# Fitting a nanobody to ribosomal protein S6

A tryptophan, the only one in the chain, marks this site on 30S ribosomal protein S6 from Phascolarctobacterium. Around it lie strands bearing both greasy and charged side chains, along with the protein's C-terminal tail. The binder is a nanobody (VHH).

Target sequence: MRKEYEMVFIVKPIEKKQFEVAIQKIENIITDNGDDIKVTERWGKKHIAYQINGFNEGLFAFIIFQAEDKTVKNLEKMINHTDEIIQNMIIRKEMESSKQLYRLK

Starting nanobody: QVQLQESGGGLVQAGGSLRLSCAASGIISDIYVMAWYRQTPGKQRERIAIIFNNGSTIYVDSVKGRFTISRDDAKNTMYLQMNSLIPEDTAVYYCNLLEVSGITREEFWGRGTQVTVSS

Predicted structure:
């Protein structure tokens, strides 16, 4: 059964290419299981209030997706083996079934 | 700790307008996402609008073109301008904030404000 998730993740602030590669890895895991990405928002470089792995800033991204729990487990496994991703935070949303989202600006 | 307080709800005739406000206090990070949700009796809350750090906005189809989310960072206040209201917009409207620090993510909710649209 598919549920809606929100994810924030942080990539080392070394190269924009690493940021885009990390986003693509995450998106591929979601889509490879036939799951659905609702939003991918690039927040860019932000200060980290608390130092992570010696970094006081990172490249932040936000994703809303609808997926089976298996996909979330696969994401966590991949992230644990991906040095450029220094933090991730995934939550399951308890809400009415996903609605079509679209950007106005 | 973040606290959210909605205001501006009430009774309005179909075709009318309302502006909701969400005053936030206690924000400690400059990384947060705000959203409006609504809930009708017997249903789960529905996310209807999101505003991101960079000011970009996202809406569900049912409110597209009628509702506008905005933010006044100087006042730490988010707004929802609701135009061309229809009875189906009748709901309790909730303010939502996701605050992100480098080690934590916390979600906060307001108490809700009733909007009633009469035909």
């Amino acid at each position: 059964m598919r549920k809606e998730y929100e994810m924030v993740f942080i990539v080392k602030p070394i190269e924009k290419k690493q940021f885009e590669v990390a986003i693509q890895k995450i998106e591929n895991i979601i889509t490879d299981n036939g799951d659905d990405i609702k939003v991918t928002e690039r927040w860019g470089k932000k200060h980290i209030a608390y130092q992570i792995n010696g970094f006081n800033e990172g490249l932040f991204a936000f994703i809303i997706f609808q997926a089976e729990d298996k996909t979330v487990k696969n994401l966590e496994k991949m992230i644990n083996h991906t040095d450029e991703i220094i933090q991730n935070m995934i939550i399951r949303k308890e809400m009415e079934s996903s609605k079509q989202l679209y950007r106005l600006k | 700790q973040v606290q959210l307080q909605e205001s501006g709800g009430g009774l309005v005739q179909a075709g009318g307008s309302l502006r909701l406000s969400c005053a936030a206090s206690g924000i400690i990070s400059d990384i947060y996402v705000m959203a409006w949700y609504r809930q009708t009796p017997g249903k789960q809350r529905e996310r209807i609008a999101i505003i991101f750090n960079n000011g970009s906005t996202i809406y569900v189809d049912s409110v597209k073109g009628r509702f506008t989310i905005s933010r006044d960072d100087a006042k730490n206040t988010m707004y929802l301008q609701m135009n061309s209201l229809i009875p189906e917009d009748t709901a309790v409207y909730y303010c939502n904030l996701l605050e992100v620090s480098g080690i934590t993510r916390e979600e906060f909710w307001g108490r809700g404000t009733q909007v009633t649209v009469s035909s």

The structures and binding effects described here all come from computer prediction, not laboratory measurement. Residues are numbered sequentially along each chain, without an antibody numbering scheme. Each variant makes its swaps in the parent, the best design so far, and is compared with it.

## 1. V100T

What happens when a CDR3 valine becomes threonine?

Result: Predicted affinity is lower. V100 packs against target V8 and M89, whereas the variant cannot be placed reliably. Threonine has a similar shape, but its hydroxyl probably suits these nonpolar neighbours poorly.

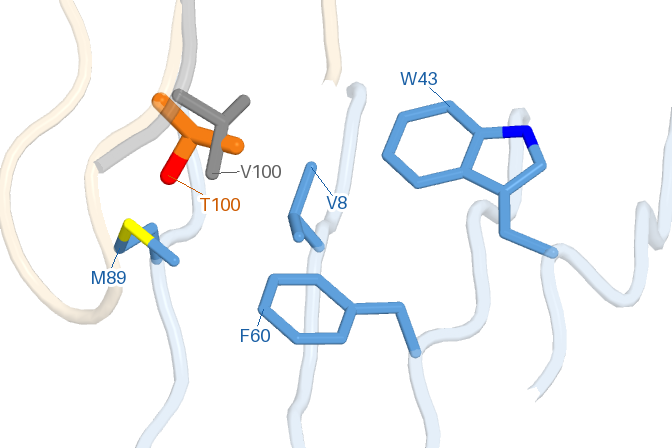
V100T laid onto the parent's pose, with the old side chain gray, the new one orange and target V8, W43, F60 and M89 blue. Only one of the repeated predictions is pictured each time, with dashes for its possible hydrogen bonds; only those that persist from model to model count as bonds in the text.

## 2. Y59H

How does histidine compare with tyrosine in CDR2?

Result: The variant is expected to be a weaker binder. Y59 pairs its backbone with target Y102 and rests against target L104. With histidine the pose is uncertain; a smaller, more polar ring may cover the leucine less well.

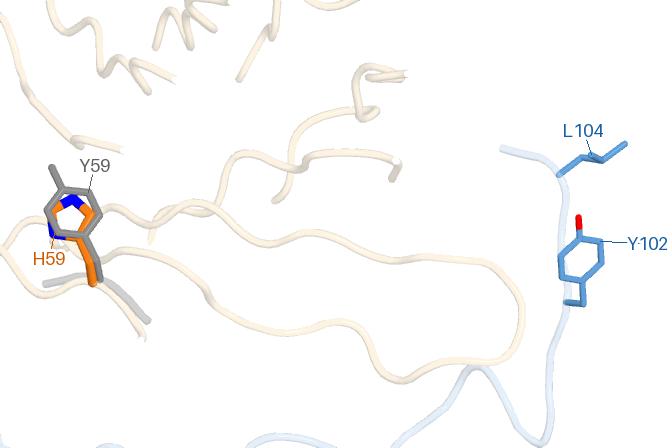
Y59H with target Y102 and L104.

## 3. F52V

What follows from exchanging a CDR2 phenylalanine for valine?

Result: The swap is predicted to be harmful. F52 lies against target E41, F62 and the tryptophan, W43. No dependable pose emerges for valine, which is probably too short to span them.

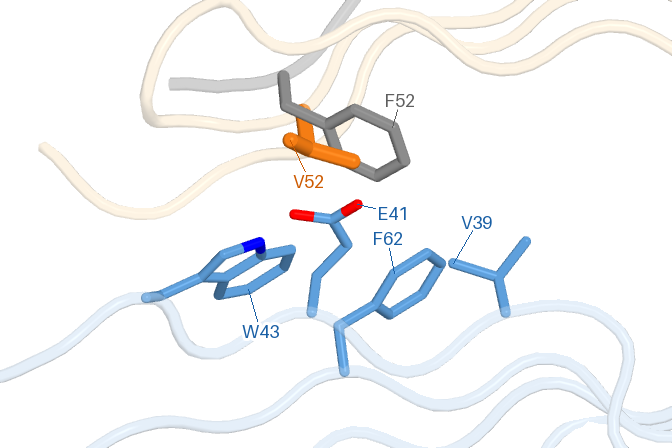
F52V with target V39, E41, W43 and F62.

## 4. R105D

What does reversing a charge in CDR3 do?

Result: This variant is predicted to bind worse. R105 packs against target M89 and I91, presumably through its long carbon chain. Aspartate leaves the binding mode unresolved, perhaps because it puts a short, charged group on a greasy patch.

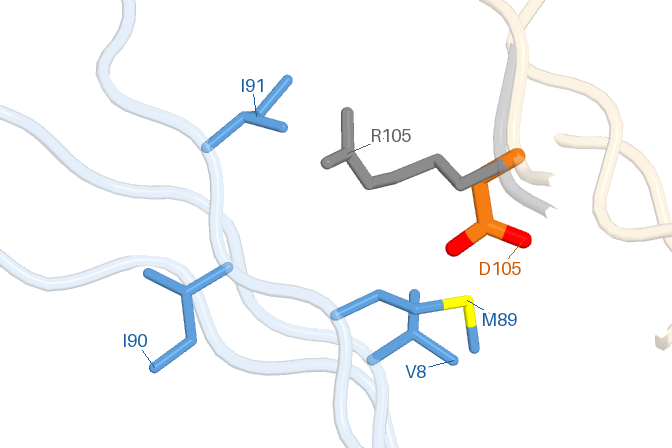
R105D laid onto the parent's pose, with target V8, M89, I90 and I91.

## 5. F52Y

How does the ring at CDR2 position 52 respond to an added hydroxyl?

Result: Predicted affinity is lower, and the complex is not modelled with confidence. The phenylalanine's place among target E41, W43 and F62 may offer neither room nor a suitable partner for a hydroxyl.

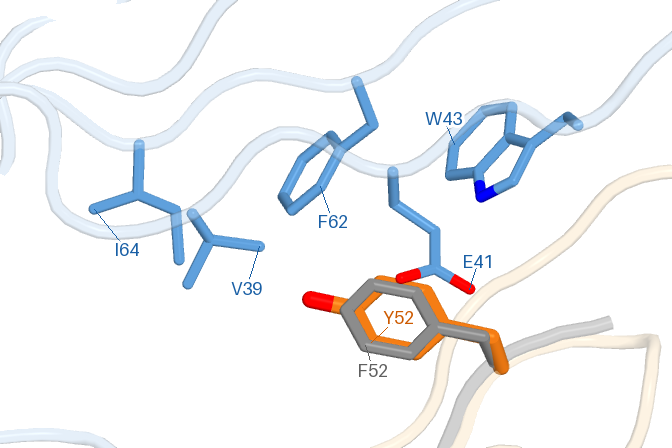
F52Y laid onto the parent's pose, with target V39, E41, W43, F62 and I64.

## 6. S56V

What if a CDR2 serine becomes valine?

Result: A weaker binder is expected. S56 hydrogen-bonds to target E41, which valine's side chain cannot do. That loss may explain the outcome, though the variant gives no trustworthy pose to inspect.

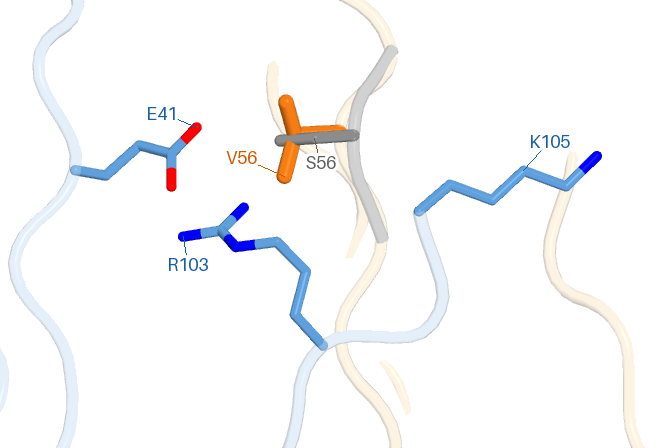
S56V laid onto the parent's pose, with target E41, R103 and K105.

## 7. N54Q + I103G

How does a longer CDR2 amide combine with glycine in CDR3?

Result: The pair is predicted to be harmful. In the parent, N54 only grazes target E41 and I103 only grazes target Q87, which explains little. Glycine might loosen CDR3, but the pose is uncertain and neither swap is tested alone.

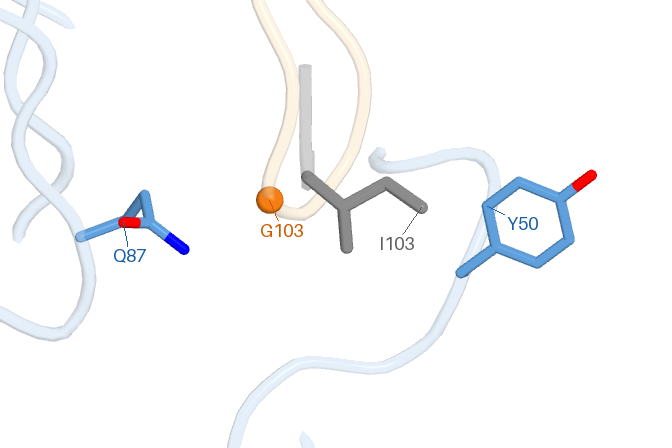
I103G with target Y50 and Q87.

## 8. N53D

What comes of turning a CDR2 amide into an acid?

Result: Predicted affinity is higher. N53 just brushes target K46, while D53 forms a salt bridge with it. Matching the lysine's charge with almost no change in size is the likely benefit. Binder R47 also gains a hydrogen bond to target S98, and binder T57 to the backbone of target L104. This variant becomes the parent.

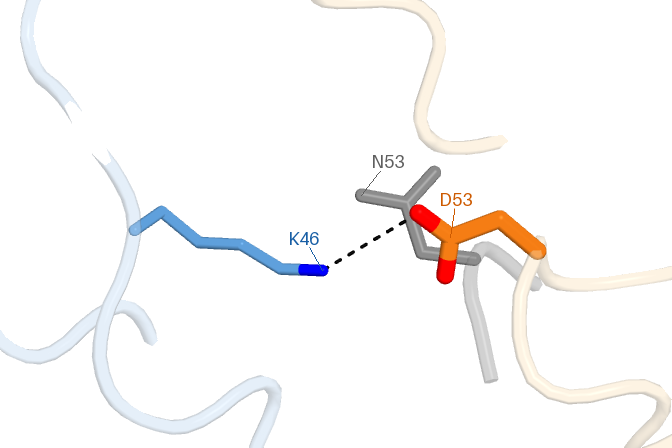
N53D with target K46.

## 9. R105Y

How does tyrosine compare with arginine in CDR3?

Result: The variant is predicted to bind better. R105 packs against target M89 and I91 and hydrogen-bonds to the backbone of target I90; Y105 instead lies on target V8, N88 and M89. An uncharged ring seems to suit this largely nonpolar surface well enough to offset the lost bond. R105Y joins N53D in the parent.

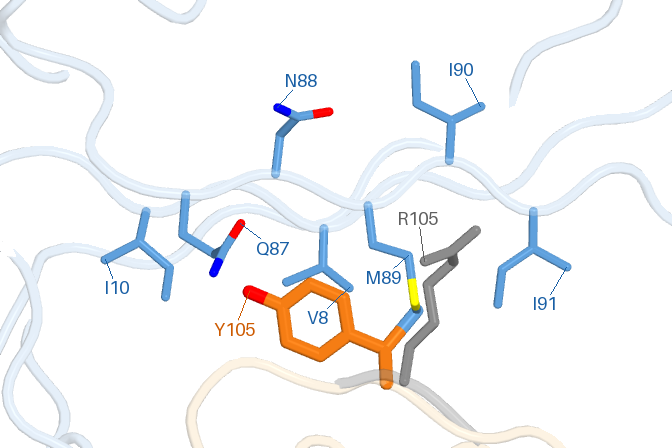
R105Y with target V8, I10, Q87, N88, M89, I90 and I91.

## 10. I58L

What does moving a side-chain branch in CDR2 do?

Result: Predicted affinity is about the same. Both isomers pack against target V39, L101 and R103, so either shape seems to fit. Binder T57 loses its hydrogen bonds to target L104 at no evident cost. The parent keeps I58.

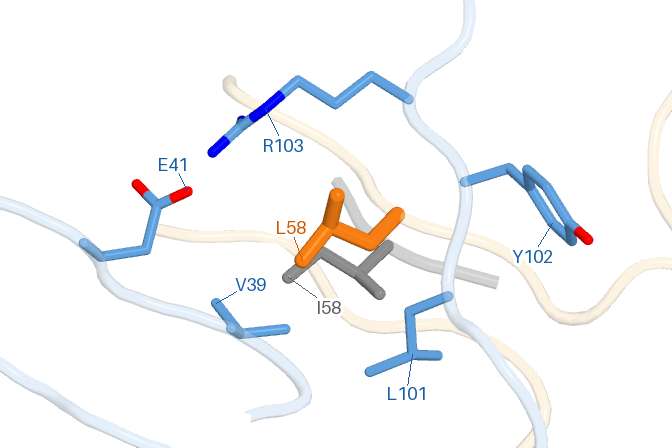
I58L with target V39, E41, L101, Y102 and R103.

## 11. S101N

What happens when a CDR3 serine becomes asparagine?

Result: The swap is predicted to be harmless, but no improvement. S101 has no consistent partner, and N101 merely skims target I48 and A49, suggesting a peripheral position. The parent stays unchanged.

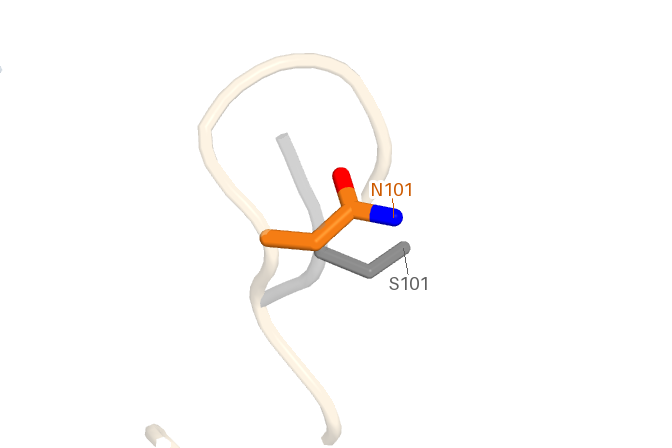
S101N, with no target residue near enough to draw.

## 12. D53K + S56R

How do two basic residues fare in CDR2?

Result: The variant is expected to be a much weaker binder. S56 makes only light contacts in this parent, whereas R56 packs against target E41 and forms a salt bridge with it. K53, however, loses the bridge to target K46 and may be repelled by it. Framework contacts with target M95 and E96 also disappear, and binder R47 approaches the like-charged target K93. The charge reversal is a plausible cause, but the swaps are not separated.

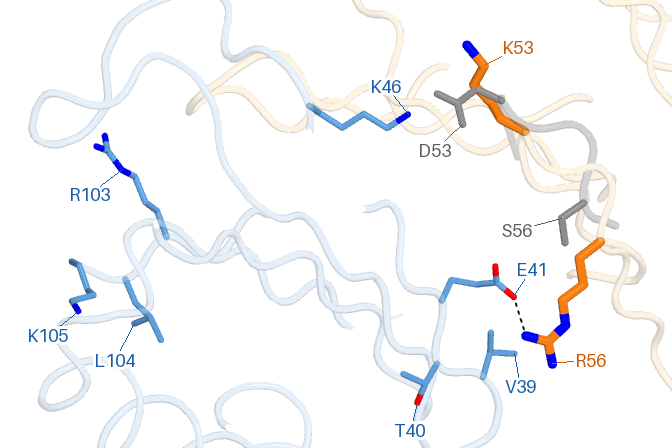
D53K + S56R with target V39, T40, E41, K46, R103, L104 and K105.

## 13. Y59S

What if serine replaces the tyrosine at CDR2 position 59?

Result: Predicted affinity is lower. The backbone bond to target Y102 survives, but packing against target L104 goes. Binder T57 also loses a hydrogen bond to that leucine, and binder I58 leaves target R103. The ring appears to help hold the tail in place.

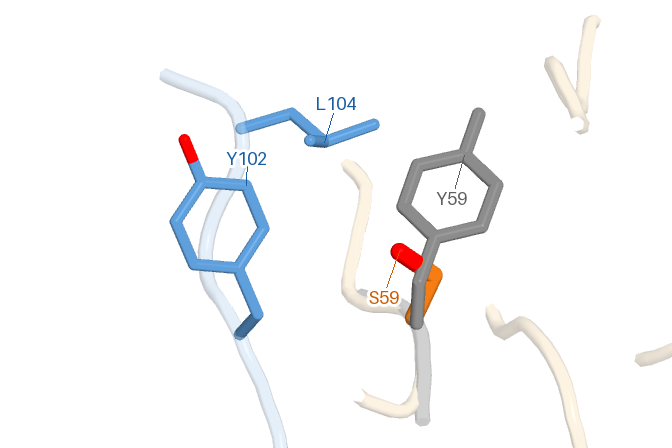
Y59S with target Y102 and L104.

## 14. Y59T

And what does threonine do there?

Result: It is predicted to bind worse than the parent. Like serine, it keeps the backbone bond to target Y102 and loses the same contacts with target L104 and R103. Together with histidine, these swaps suggest that the position needs a large, mostly nonpolar surface.

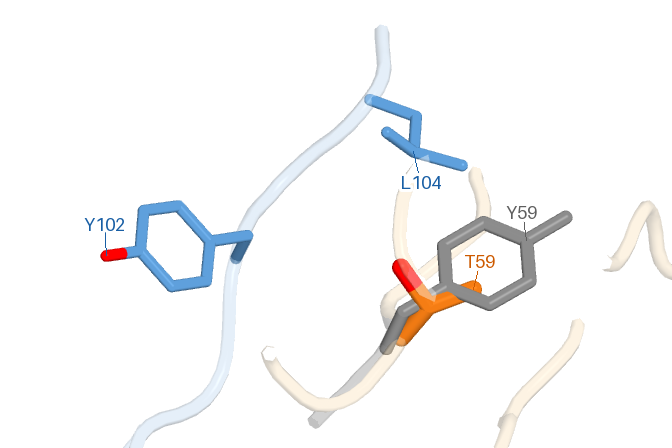
Y59T with target Y102 and L104.

## 15. N54E + Y105R

How does a CDR2 glutamate combine with the original CDR3 arginine?

Result: Predicted affinity is far lower, with no reliable pose. Y105R removes the ring from target V8, N88 and M89, undoing the favorable swap of variant 9. N54 lightly touches target E41 and K105, so glutamate might be repelled by the former, but its share of the loss is unknown.

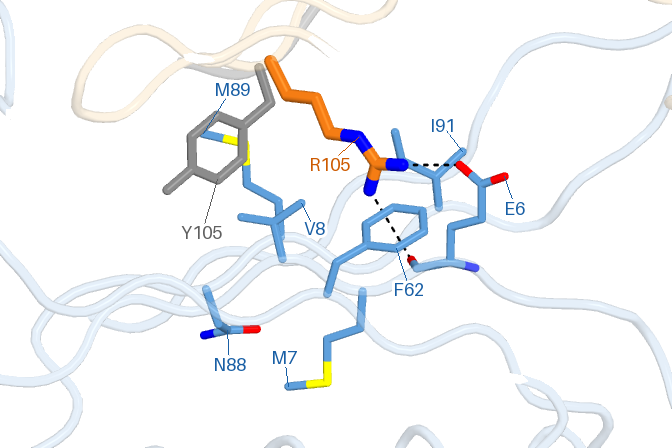
Y105R with target E6, M7, V8, F62, N88, M89 and I91.

## 16. S56G + E107N

What follows from glycine in CDR2 plus asparagine in CDR3?

Result: The combination is predicted to be very harmful, and its placement is uncertain. E107 forms a salt bridge with target K93 that neutral asparagine cannot make. Glycine removes a hydroxyl near target E41 and the tail, and adds flexibility. Either swap could be responsible.

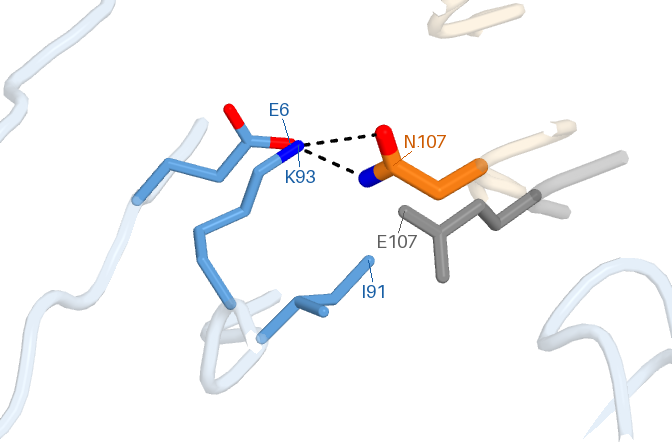
E107N with target E6, I91 and K93.

## 17. N54Q + I58Y

How do glutamine and tyrosine fare together in CDR2?

Result: This variant is expected to be a stronger binder. Y58 keeps isoleucine's contacts with target V39, L101 and R103, adds packing against target E41 and Y102, and hydrogen-bonds to E41. The amide at 54 moves from grazing target E41 and K105 to grazing target W43 and K46.

Elsewhere, binder V33 reaches target F62, and binder D53 and S56 gain hydrogen bonds to target W43 and E41 respectively, while binder T57 loses one to target L104. The contacts point toward tyrosine, though no variant isolates it. Both swaps enter the parent.

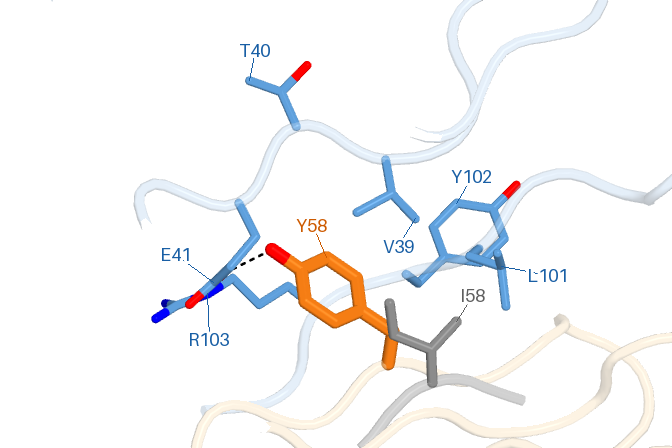
I58Y with target V39, T40, E41, L101, Y102 and R103.

## 18. I50E

What happens when a CDR2 isoleucine becomes glutamate?

Result: The variant is predicted to bind much worse and has no convincing pose. I50 makes only faint contact with target V39, I64 and L101, but all are hydrophobic. Burying a charge among them is probably costly.

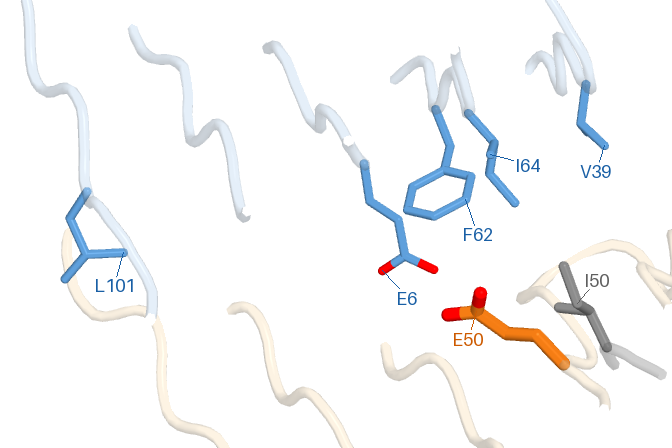
I50E with target E6, V39, F62, I64 and L101.

## 19. F52L

How does leucine compare with phenylalanine at CDR2 position 52?

Result: Predicted affinity is far lower. L52 keeps target E41 and F62 but trades W43 for V39, and the nanobody shifts. Binder V33 loses target F62, and binder Y37 loses target K93 and M95. New contacts, including a salt bridge from binder R45 to target E96, evidently do not compensate. With valine and tyrosine also unfavorable, phenylalanine's particular shape and nonpolar ring seem to matter.

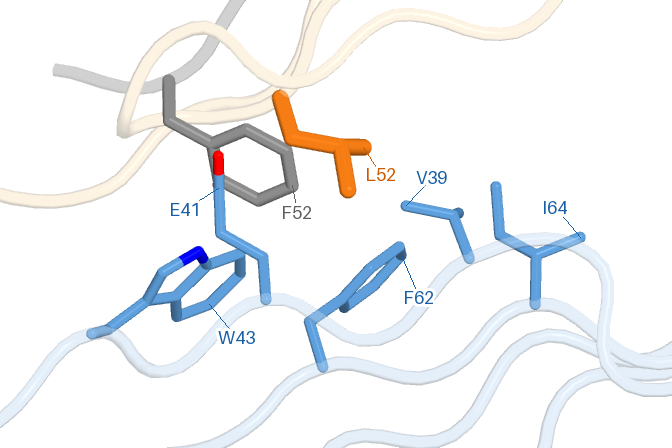
F52L with target V39, E41, W43, F62 and I64.

## What this target wants

The best design is variant 17, carrying N53D + N54Q + I58Y + R105Y. It is predicted to bind far better than the start, and its interface is modelled with confidence.

Final nanobody: QVQLQESGGGLVQAGGSLRLSCAASGIISDIYVMAWYRQTPGKQRERIAIIFDQGSTYYVDSVKGRFTISRDDAKNTMYLQMNSLIPEDTAVYYCNLLEVSGITYEEFWGRGTQVTVSS

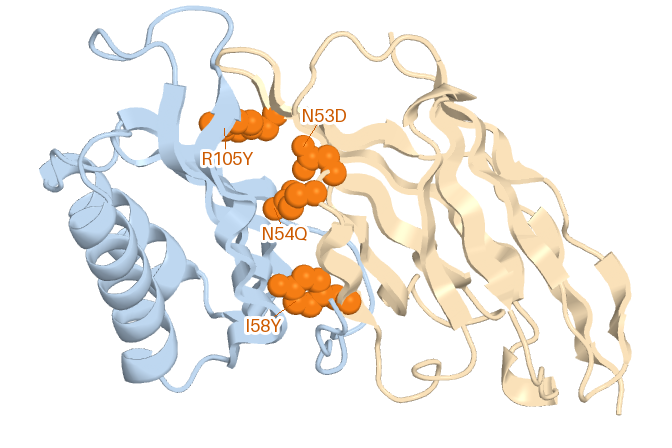
The final complex, with the target pale blue, the binder pale orange and side chains that differ from the start as orange spheres.

On the target's strands, the predictions favor nonpolar cover: phenylalanine at binder position 52 against target W43 and F62, tyrosine at 105 over target M89 and I91, and hydrophobic residues at 50 and 100. Along the tail, they favor tyrosine at 59 against target L104, with backbone pairing from binder 57 and 59. Tyrosine at 58, alongside glutamine at 54, links the tail to target E41.

For polar contacts, the predictions favor aspartate at binder 53 facing target K46, and serine at 56 near target E41. The best design also retains salt bridges from binder E107 to target K93, binder R47 to target E4 and E6, and binder E46 to target K99, although none is tested alone.

The swaps to avoid, as modelled, put acids at binder 50 or 105, threonine at 100, valine at 56, smaller side chains at 52 or 59, or a hydroxyl on the ring at 52. A positive charge facing target K46 is also suspect.